# Interface mutations in a minibinder against a Klebsiella FadR/GntR regulator

The target is a FadR/GntR family transcriptional regulator from Klebsiella.

Target sequence: MPLPAQSQPEEEFSLKSLILARQAFEGLLAEMAVRNGSEDQRTELMDIMRDLTQLNTNDEKFLSEDKRFHLMIGEMSGNEVLRDMMDNLWNKRTSSCFVRLESHYAQVDFPVALQQDHHDIAMAIVDRDPVRARECMERHLQHVYDRLFSNS

Starting minibinder sequence: SAKEKLFKLIRKTIEFGAPILADMMKPDNKKYGLAFKIDVAEFLIHIHKRFYEKVKDLEGSEDLLKFIEEHIEIAENSLAELKKRYAEKKAAQ

Predicted structure:
């Protein structure tokens, strides 16, 4: 006997909530990456950062390299449960249309500040400064939020 | 010219985004929640205002500025409707 059909749950999280969750969580992961990352991982992070900073934000490769950068920091946290949570957060389906939308709009409004952010985060981790790594990541995600939503 | 390329790029970008918002406004679109749709509408308002500011003082921008203003108004109307739907949904819970 079939139960009454129930509509699929609507997406519970807004884009704003997702960015703010990323800010708190990725700030913690950046701090942990300082403590738990290996020398090989720091070298790989710097390579990813250098590749990322050479891309314009409208480059199709920018979004995938941005993901690689952040997921590498999650890997460097040294905790497989937190890495999996990071993977899920980044894979959380907010919308492929928003990614495409943001990518198209970036062609007009190039976010130079975001590239400096990636550099600052990577340097803080390589310099083994856990407080600066957390703060640089949190500031980066604040820049992401403000670029998308802050306009008086 | 660089100016003409910028005007064309802005118009093309808005023309890419407009049908996405229109699809989200359809009553039967259940793919995304109302909070997500509200954020998309707010993003479009925000970024279109930045486009307006980018070109408002450039010579020959008058037709493009009217186009941008039209799409800001569409997104603002969509946002108001989405917020109404969101409030109604919350009241029914």
């Amino acid at each position: 006997m079939p139960l009454p059909a129930q509509s699929q749950p609507e997406e519970e999280f807004s884009l704003k909530s997702l960015i703010l969750a990323r800010q708190a969580f990725e700030g913690l992961l950046a701090e942990m990456a300082v403590r738990n990352g290996s020398e090989d991982q720091r070298t790989e992070l710097m390579d990813i950062m250098r590749d990322l900073t050479q891309l314009n934000t409208n480059d199709e490769k920018f979004l995938s390299e941005d993901k690689r950068f952040h997921l590498m920091i999650g890997e460097m946290s040294g905790n497989e449960v937190l890495r999996d949570m990071m993977d899920n957060l980044w894979n959380k389906r907010t919308s492929s249309c928003f990614v495409r939308l943001e990518s198209h709009y970036a062609q007009v409004d190039f976010p130079v500040a975001l590239q400096q952010d990636h550099h600052d985060i990577a340097m803080a981790i390589v310099d083994r400064d856990p407080v600066r790594a957390r703060e640089c990541m949190e500031r980066h995600l604040q820049h992401v939020y403000d670029r998308l939503f802050s306009n008086s | 010219s660089a100016k003409e390329k910028l005007f064309k790029l802005i118009r093309k970008t808005i023309e890419f985004g407009a049908p996405i918002l229109a699809d989200m406004m359809k009553p039967d679109n259940k793919k995304y929640g109302l909070a997500f749709k509200i954020d998309v509408a707010e993003f479009l308002i925000h970024i279109h205002k930045r486009f307006y500011e980018k070109v408002k003082d450039l010579e020959g921008s008058e037709d493009l500025l009217k186009f941008i203003e039209e799409h800001i108004e569409i997104a603002e109307n969509s946002l108001a409707e989405l917020k109404k739907r969101y409030a109604e949904k919350k009241a029914a819970q």

All structures and binding effects described here are computed predictions, and none is an experimental measurement.

## Helix 2 and the preceding loop

The first candidate carries the binder mutations E42D/F43Y, and once they are introduced, the predicted interaction with the target strengthens. Both lie in helix 2. The shorter D42 keeps the salt bridge that E42 makes with target K16. Y43 still rests against target F98 and L148, but contacts L101 in place of Y105. Tyrosine may suit this site by preserving the aromatic ring while adding a polar tip, although neither mutation is tested alone. E42D/F43Y becomes the baseline.

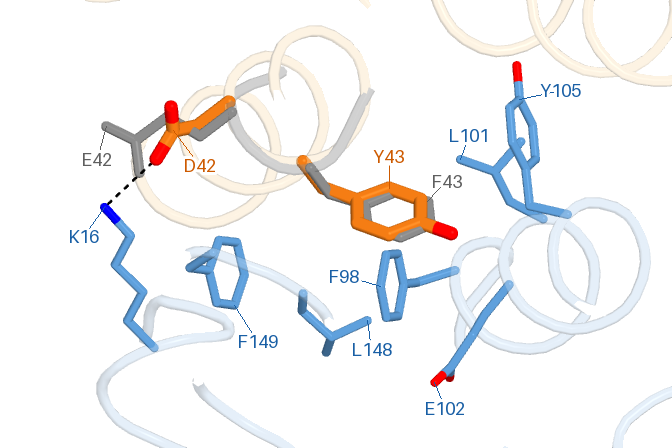
Binder mutations E42D/F43Y, with old side chains in gray, new ones in orange, and target residues including K16, F98, L101 and L148 in blue. Dashes in these pictures mark polar contacts in a single prediction; a bond that most other predictions lack is treated as absent in the text.

Judged against the baseline, the Y32E candidate's predicted hold on the target is neither firmer nor looser. In the binder loop before helix 2, Y32 lies against target C97, whereas E32 hydrogen bonds to that residue's backbone. The polar contact may compensate for the lost ring packing. The mutation is not carried forward.

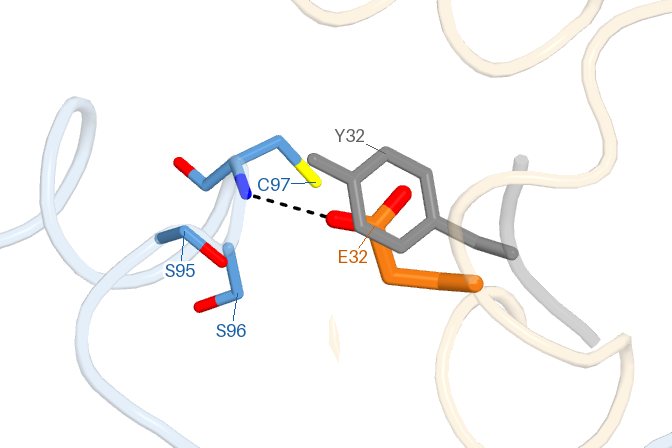
Y32E beside target S95, S96 and C97.

V40F leaves the binder's modelled hold about as it was. In helix 2, V40 only grazes target L15, F98 and L101, while the larger phenylalanine settles against C97, F98 and L101. Other packing disappears, including that of binder L9 with target V108 and binder F36 with target L15, so the added bulk appears to trade one set of contacts for another. The baseline keeps V40.

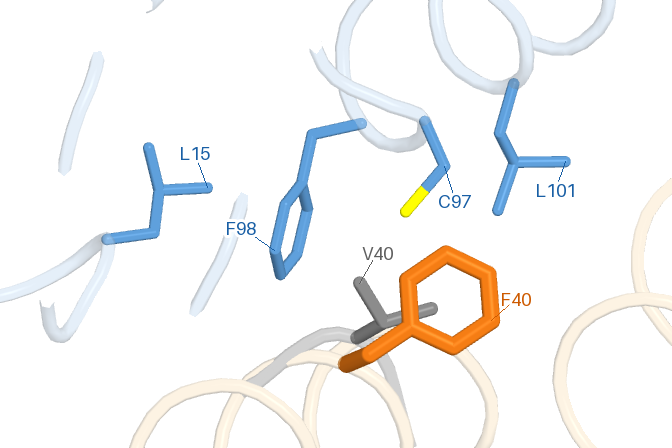
V40F with target L15, C97, F98 and L101.

L9I/H46F is predicted to weaken binding. In helix 1, binder L9 touches target Q107 and V108, but I9 reaches only Q107. In helix 2, binder H46 contacts target F149 through N151 and hydrogen bonds to N151, whereas F46 lies along R147 through S150 without that bond. Either loss could matter, and this pair, which is dropped, cannot distinguish them.

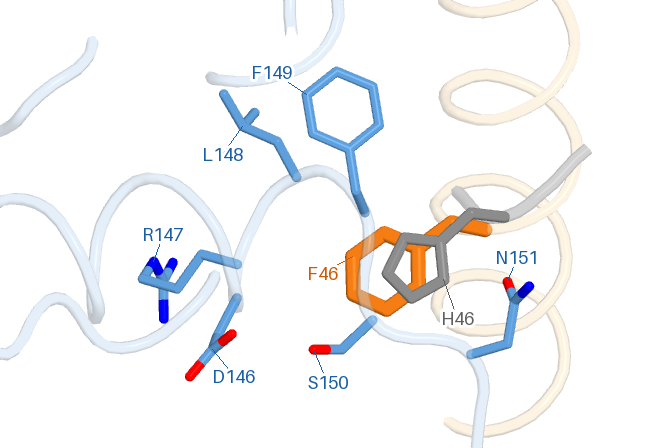
H46F alongside target residues D146 through N151.

Once F36W/D39V is introduced in helix 2, the computed interaction weakens sharply. Binder F36 sits against target L15, S96, C97 and F98, while W36 merely brushes E11. Binder D39 hydrogen bonds to target S14 and the backbone of L15 and K16, which a valine side chain cannot do. The binder shifts on the target, and its D42 loses the salt bridge to target K16. Removal of a polar anchor is a plausible cause, though the bulky tryptophan may contribute. Neither mutation is kept.

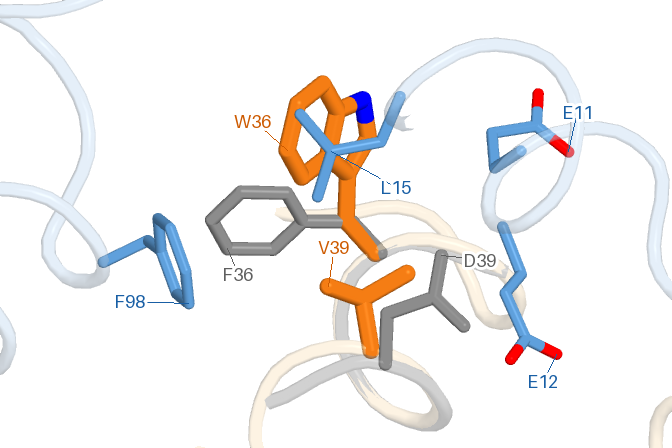
F36W/D39V near target E11, E12, L15 and F98, with the old binder superimposed on the new pose.

Compared with the baseline, the A35N candidate's expected grip is essentially unchanged. At this helix 2 position, both alanine and asparagine touch target S14. The amide gains no hydrogen bond to the target, which may be why it adds nothing. A35 stays.

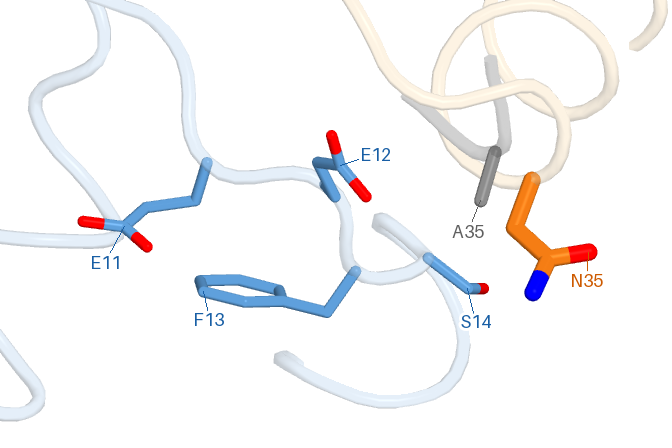
A35N beside target E11, E12, F13 and S14.

## Around target Y105 and the N-terminal segment

A35N/H48N leaves the predicted hold much looser than the baseline's. Binder N35 again touches target S14. Further along helix 2, H48 both packs against and hydrogen bonds to target Y105, which the smaller N48 scarcely reaches. Because A35N alone is neutral, the loss most likely comes from H48N. The pair is discarded.

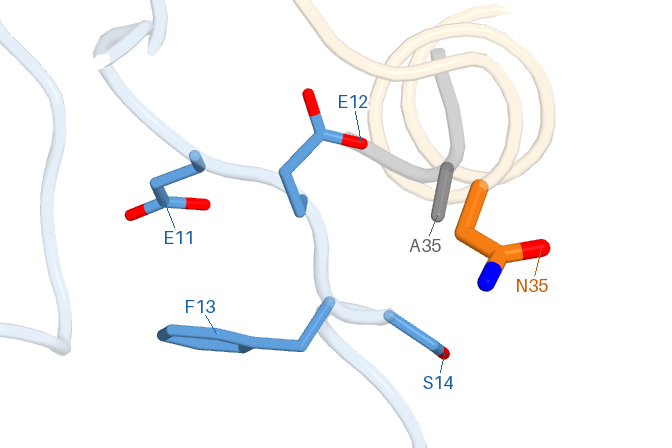
The A35N site of A35N/H48N, with target E11 through S14.

K31W/H48Y greatly weakens modelled binding. Binder loop residue K31 has no stable target contact, and W31 only skims target P9. Y48 retains both the packing and the hydrogen bond with target Y105, so the direct contacts do not explain the result. Elsewhere, binder F36 loses target S96 and C97, and binder L44 loses target L101. The larger ring at position 48 may disturb the fit, but K31W cannot be excluded. Neither is adopted.

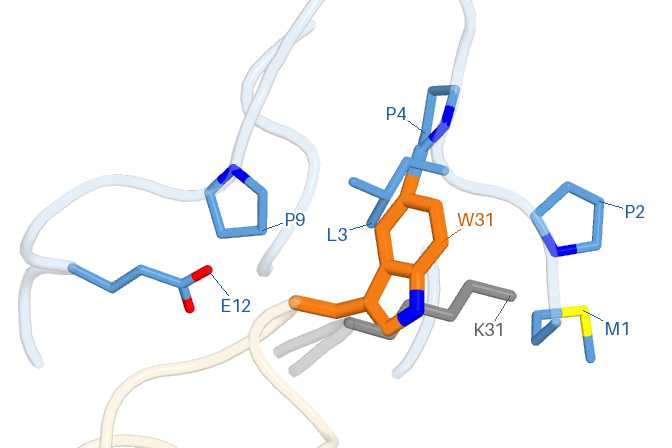
K31W with the target's N-terminal residues, including P9 and E12.

With F16Y/F36Q introduced, the predicted interaction persists at about the same strength. In helix 1, binder F16 contacts target R100, L101 and H104, and Y16 keeps the latter two. Binder Q36 gives up the phenylalanine's packing around target L15 and F98, instead touching E11 and hydrogen bonding to S95. Binder D39 also loses its bonds to target S14 and K16 while gaining contact with F98. Position 36 thus seems able to do without a ring, at least in this pairing. The baseline is unchanged.

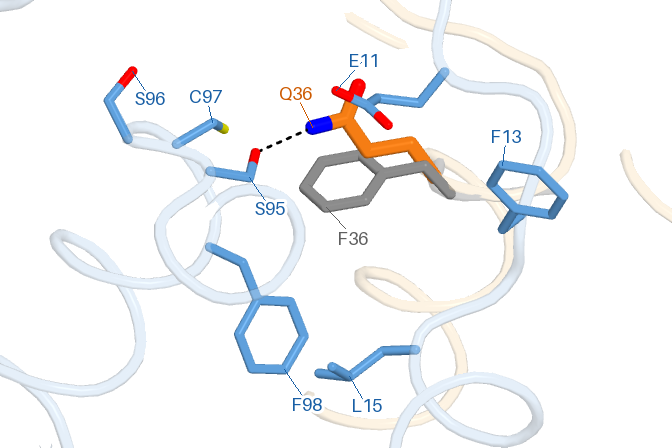
F36Q among target residues including E11, L15, S95 and F98.

Set against the baseline, the D28G candidate's computed hold is no firmer and no looser. Neither aspartate nor glycine at this binder loop position makes a lasting target contact, consistent with a site outside the interface. D28 is retained.

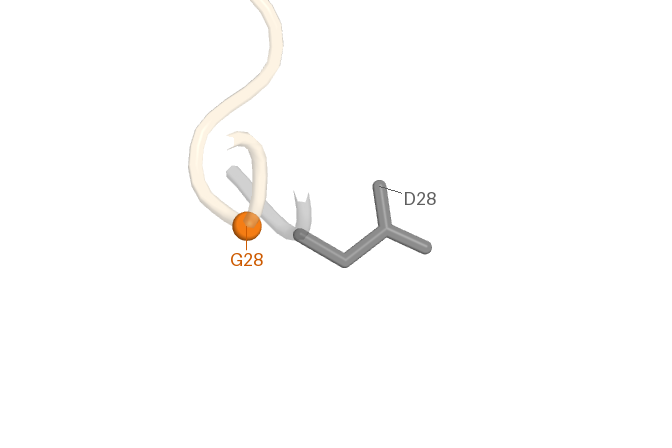
D28G, with no target residue close enough to be drawn.

## Helix 2 between target K16, Y105 and R147

I47Q leaves the binder's predicted hold tighter than the baseline's. In helix 2, I47 rests against target Y105. Glutamine preserves that contact and adds a hydrogen bond to the backbone of target R147, while neighbouring binder H46 gains one to the backbone of target D146. Glutamine probably suits the site because its methylene groups can pack while its amide reaches an exposed backbone group. The baseline is now E42D/F43Y/I47Q.

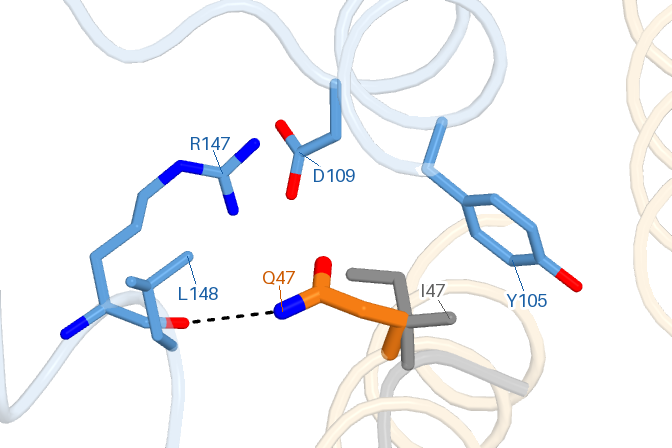
I47Q with target Y105, D109, R147 and L148.

D42S/H48L is expected to weaken binding relative to this new baseline. Binder D42 contacts target K16 and F149 and forms a salt bridge with K16, whereas the small, neutral serine hardly reaches either. Binder L48 makes no persistent target contact, giving up the histidine's packing and hydrogen bond with target Y105. Both losses may contribute, and the pair is set aside.

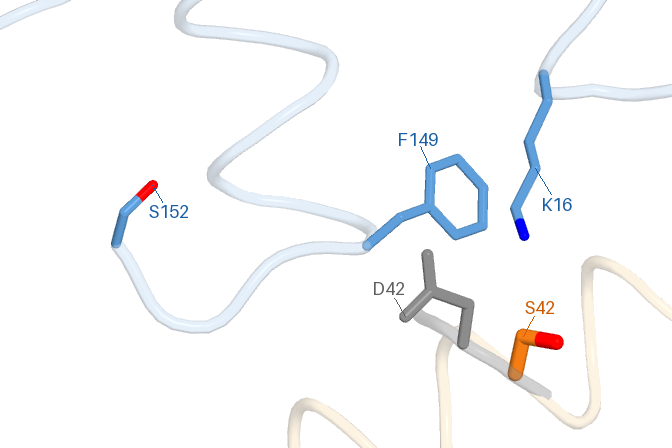
The D42S site of D42S/H48L, with target K16, F149 and S152.

Once D42S/H48I is introduced, the modelled interaction weakens severely. Binder S42 again lacks the salt bridge to target K16, and binder I48 makes only glancing contact with target Y105. Since D42S is shared with the preceding candidate, the larger drop suggests that β-branched isoleucine fits this helical position less well than leucine, although the contacts do not show why. The baseline stands.

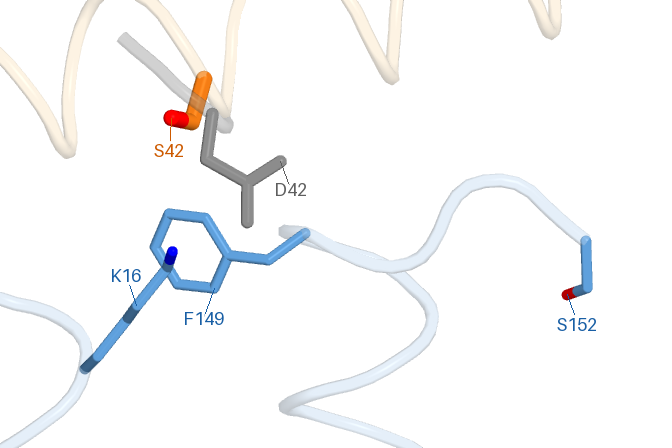
The D42S site of D42S/H48I, with target K16, F149 and S152.

Judged against the baseline, the F51R candidate's predicted grip is far looser. In helix 2, F51 lies against target Y105 and V108. Arginine keeps both contacts and even adds a hydrogen bond to the Y105 backbone. However, binder H48 loses its own bond to target Y105, and binder L44 loses contact with target L101. A flexible, charged side chain is probably a poor substitute for a ring on this nonpolar patch and may unsettle its neighbours. F51 stays.

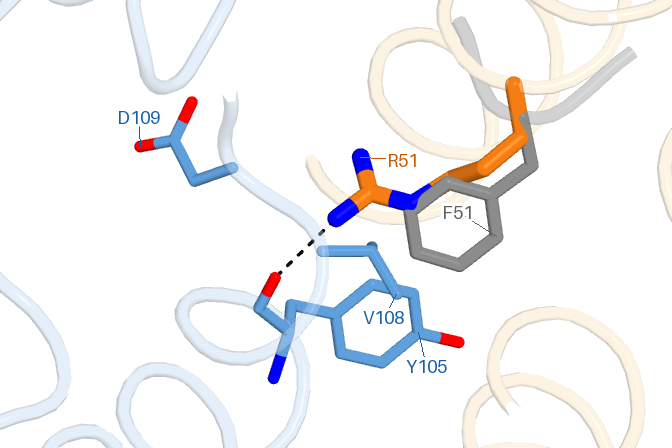
F51R beside target Y105, V108 and D109.

## Both helices, from target H104 to S14 and F149

F16E/F36E leaves the computed hold looser than the baseline's. Binder E16 packs against and hydrogen bonds to target H104 but lacks the phenylalanine's contacts with R100 and L101. Binder E36 gives up target L15 and F98 and only brushes F13 and S95. Binder D39 also loses its bonds to target S14 and K16. Exchanging two rings for charges plausibly costs nonpolar burial, though this candidate alone cannot apportion the effect. It is not kept.

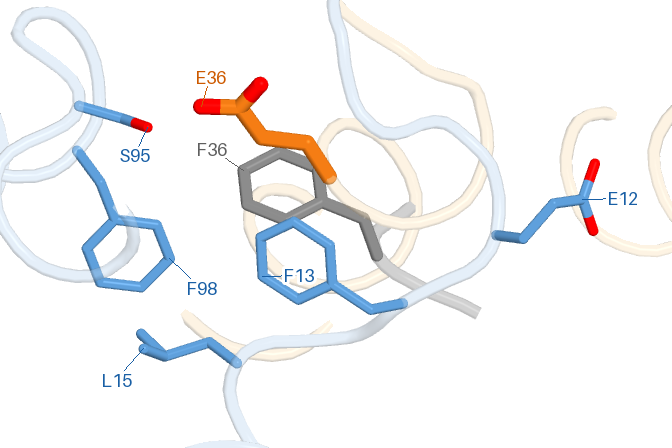
F36E with target E12, F13, L15, S95 and F98.

H46F alone has no appreciable effect on predicted binding. In the current baseline, binder H46 hydrogen bonds to the backbone of target D146 and R147. F46 forfeits those bonds but packs along target R147 through S150, which may compensate. This points to L9I as the likelier liability in L9I/H46F, with the caveat that the baseline has since gained I47Q. H46 is retained.

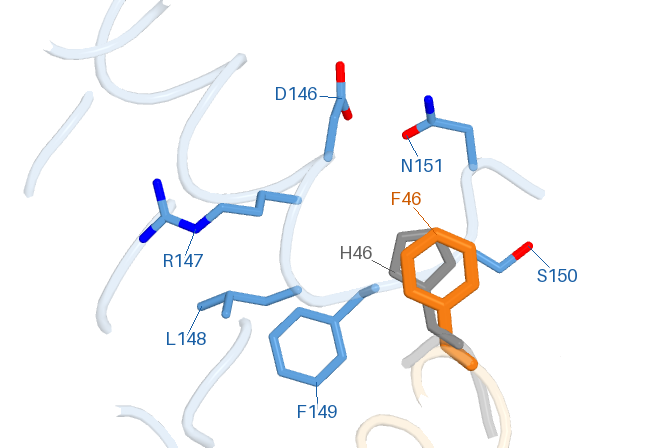
H46F as a single mutation, alongside target D146 through N151.

When F16E is introduced alone, the expected interaction remains much the same. Binder E16 keeps only target H104, but binder I20 picks up the vacated contacts with target R100 and L101, perhaps covering the loss. The weakening in F16E/F36E therefore probably stems from F36E or from the combination. Given that neutral Q36 is tolerated alongside F16Y, a negative charge near the target's acidic E10 to E12 stretch may be the difficulty. The baseline keeps F16.

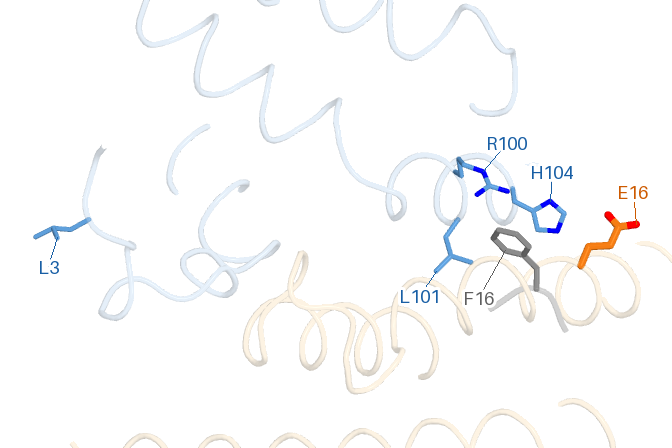
F16E with target L3, R100, L101 and H104.

Relative to the baseline, the D23W/D39Y candidate's modelled hold is much looser. In helix 1, binder D23 has no stable target contact, while W23 reaches target C97. Binder Y39 packs against target E12, L15, F98 and F149 and bonds to the L148 backbone, but loses the aspartate's hydrogen bonds to S14, L15 and K16. The binder shifts, and its D42 salt bridge to target K16 breaks. The resemblance to F36W/D39V suggests that D39 helps set the pose, though it is never mutated alone. The pair is rejected.

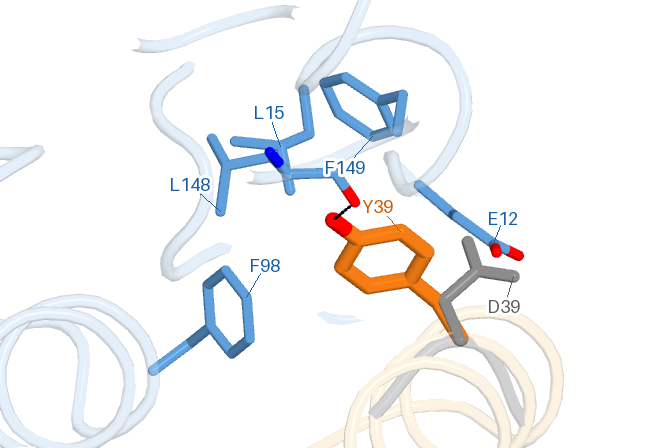
D39Y near target E12, L15, F98, L148 and F149, with the old binder superimposed on the new pose.

## The whole interface

The best design is E42D/F43Y/I47Q, which is predicted to bind far better than the starting minibinder and has a confidently modelled interface.

Final sequence: SAKEKLFKLIRKTIEFGAPILADMMKPDNKKYGLAFKIDVADYLIHQHKRFYEKVKDLEGSEDLLKFIEEHIEIAENSLAELKKRYAEKKAAQ

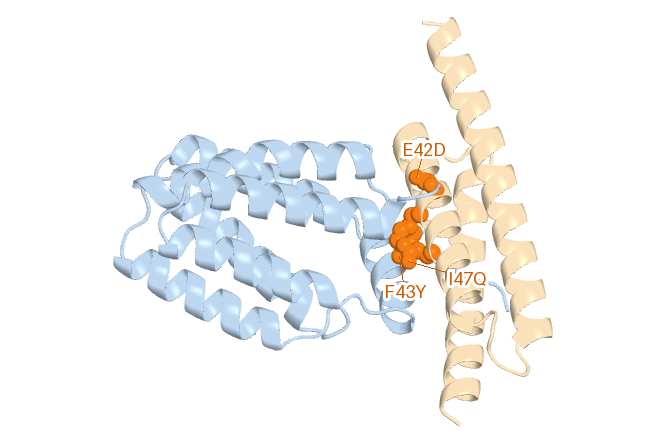
The final complex, with the target in pale blue, the binder in pale orange and the E42D/F43Y/I47Q side chains as orange spheres.

The predictions favor a binder whose helix 2 combines aromatic packing with well-placed polar groups. At the centre, binder Y43, introduced together with D42, lies among target F98, L101, Y105, L148 and F149 and, in the final model, hydrogen bonds to E102. On one side, short acidic residues are favored: binder D39 bonds to target S14 and the adjoining backbone, and binder D42 pairs with target K16. On the other, target Y105 is best served by binder Q47, which also reaches the target R147 backbone, a histidine at binder position 48, and a nonpolar ring at 51. In helix 1, L9 is probably worth keeping against target V108.

The predictions disfavor arginine at binder position 51 and probably glutamate at 36. Every candidate that replaces binder D39 or H48, or removes the charge at 42, also loses predicted affinity, although each carries a second mutation. Binder positions 16, 28, 32, 35, 40 and 46 tolerate the single mutations tried without benefit. Overall, the models favor adding a hydrogen bond where existing packing survives, and avoiding new bulk or charge that displaces the contacts around target S14, K16 and Y105.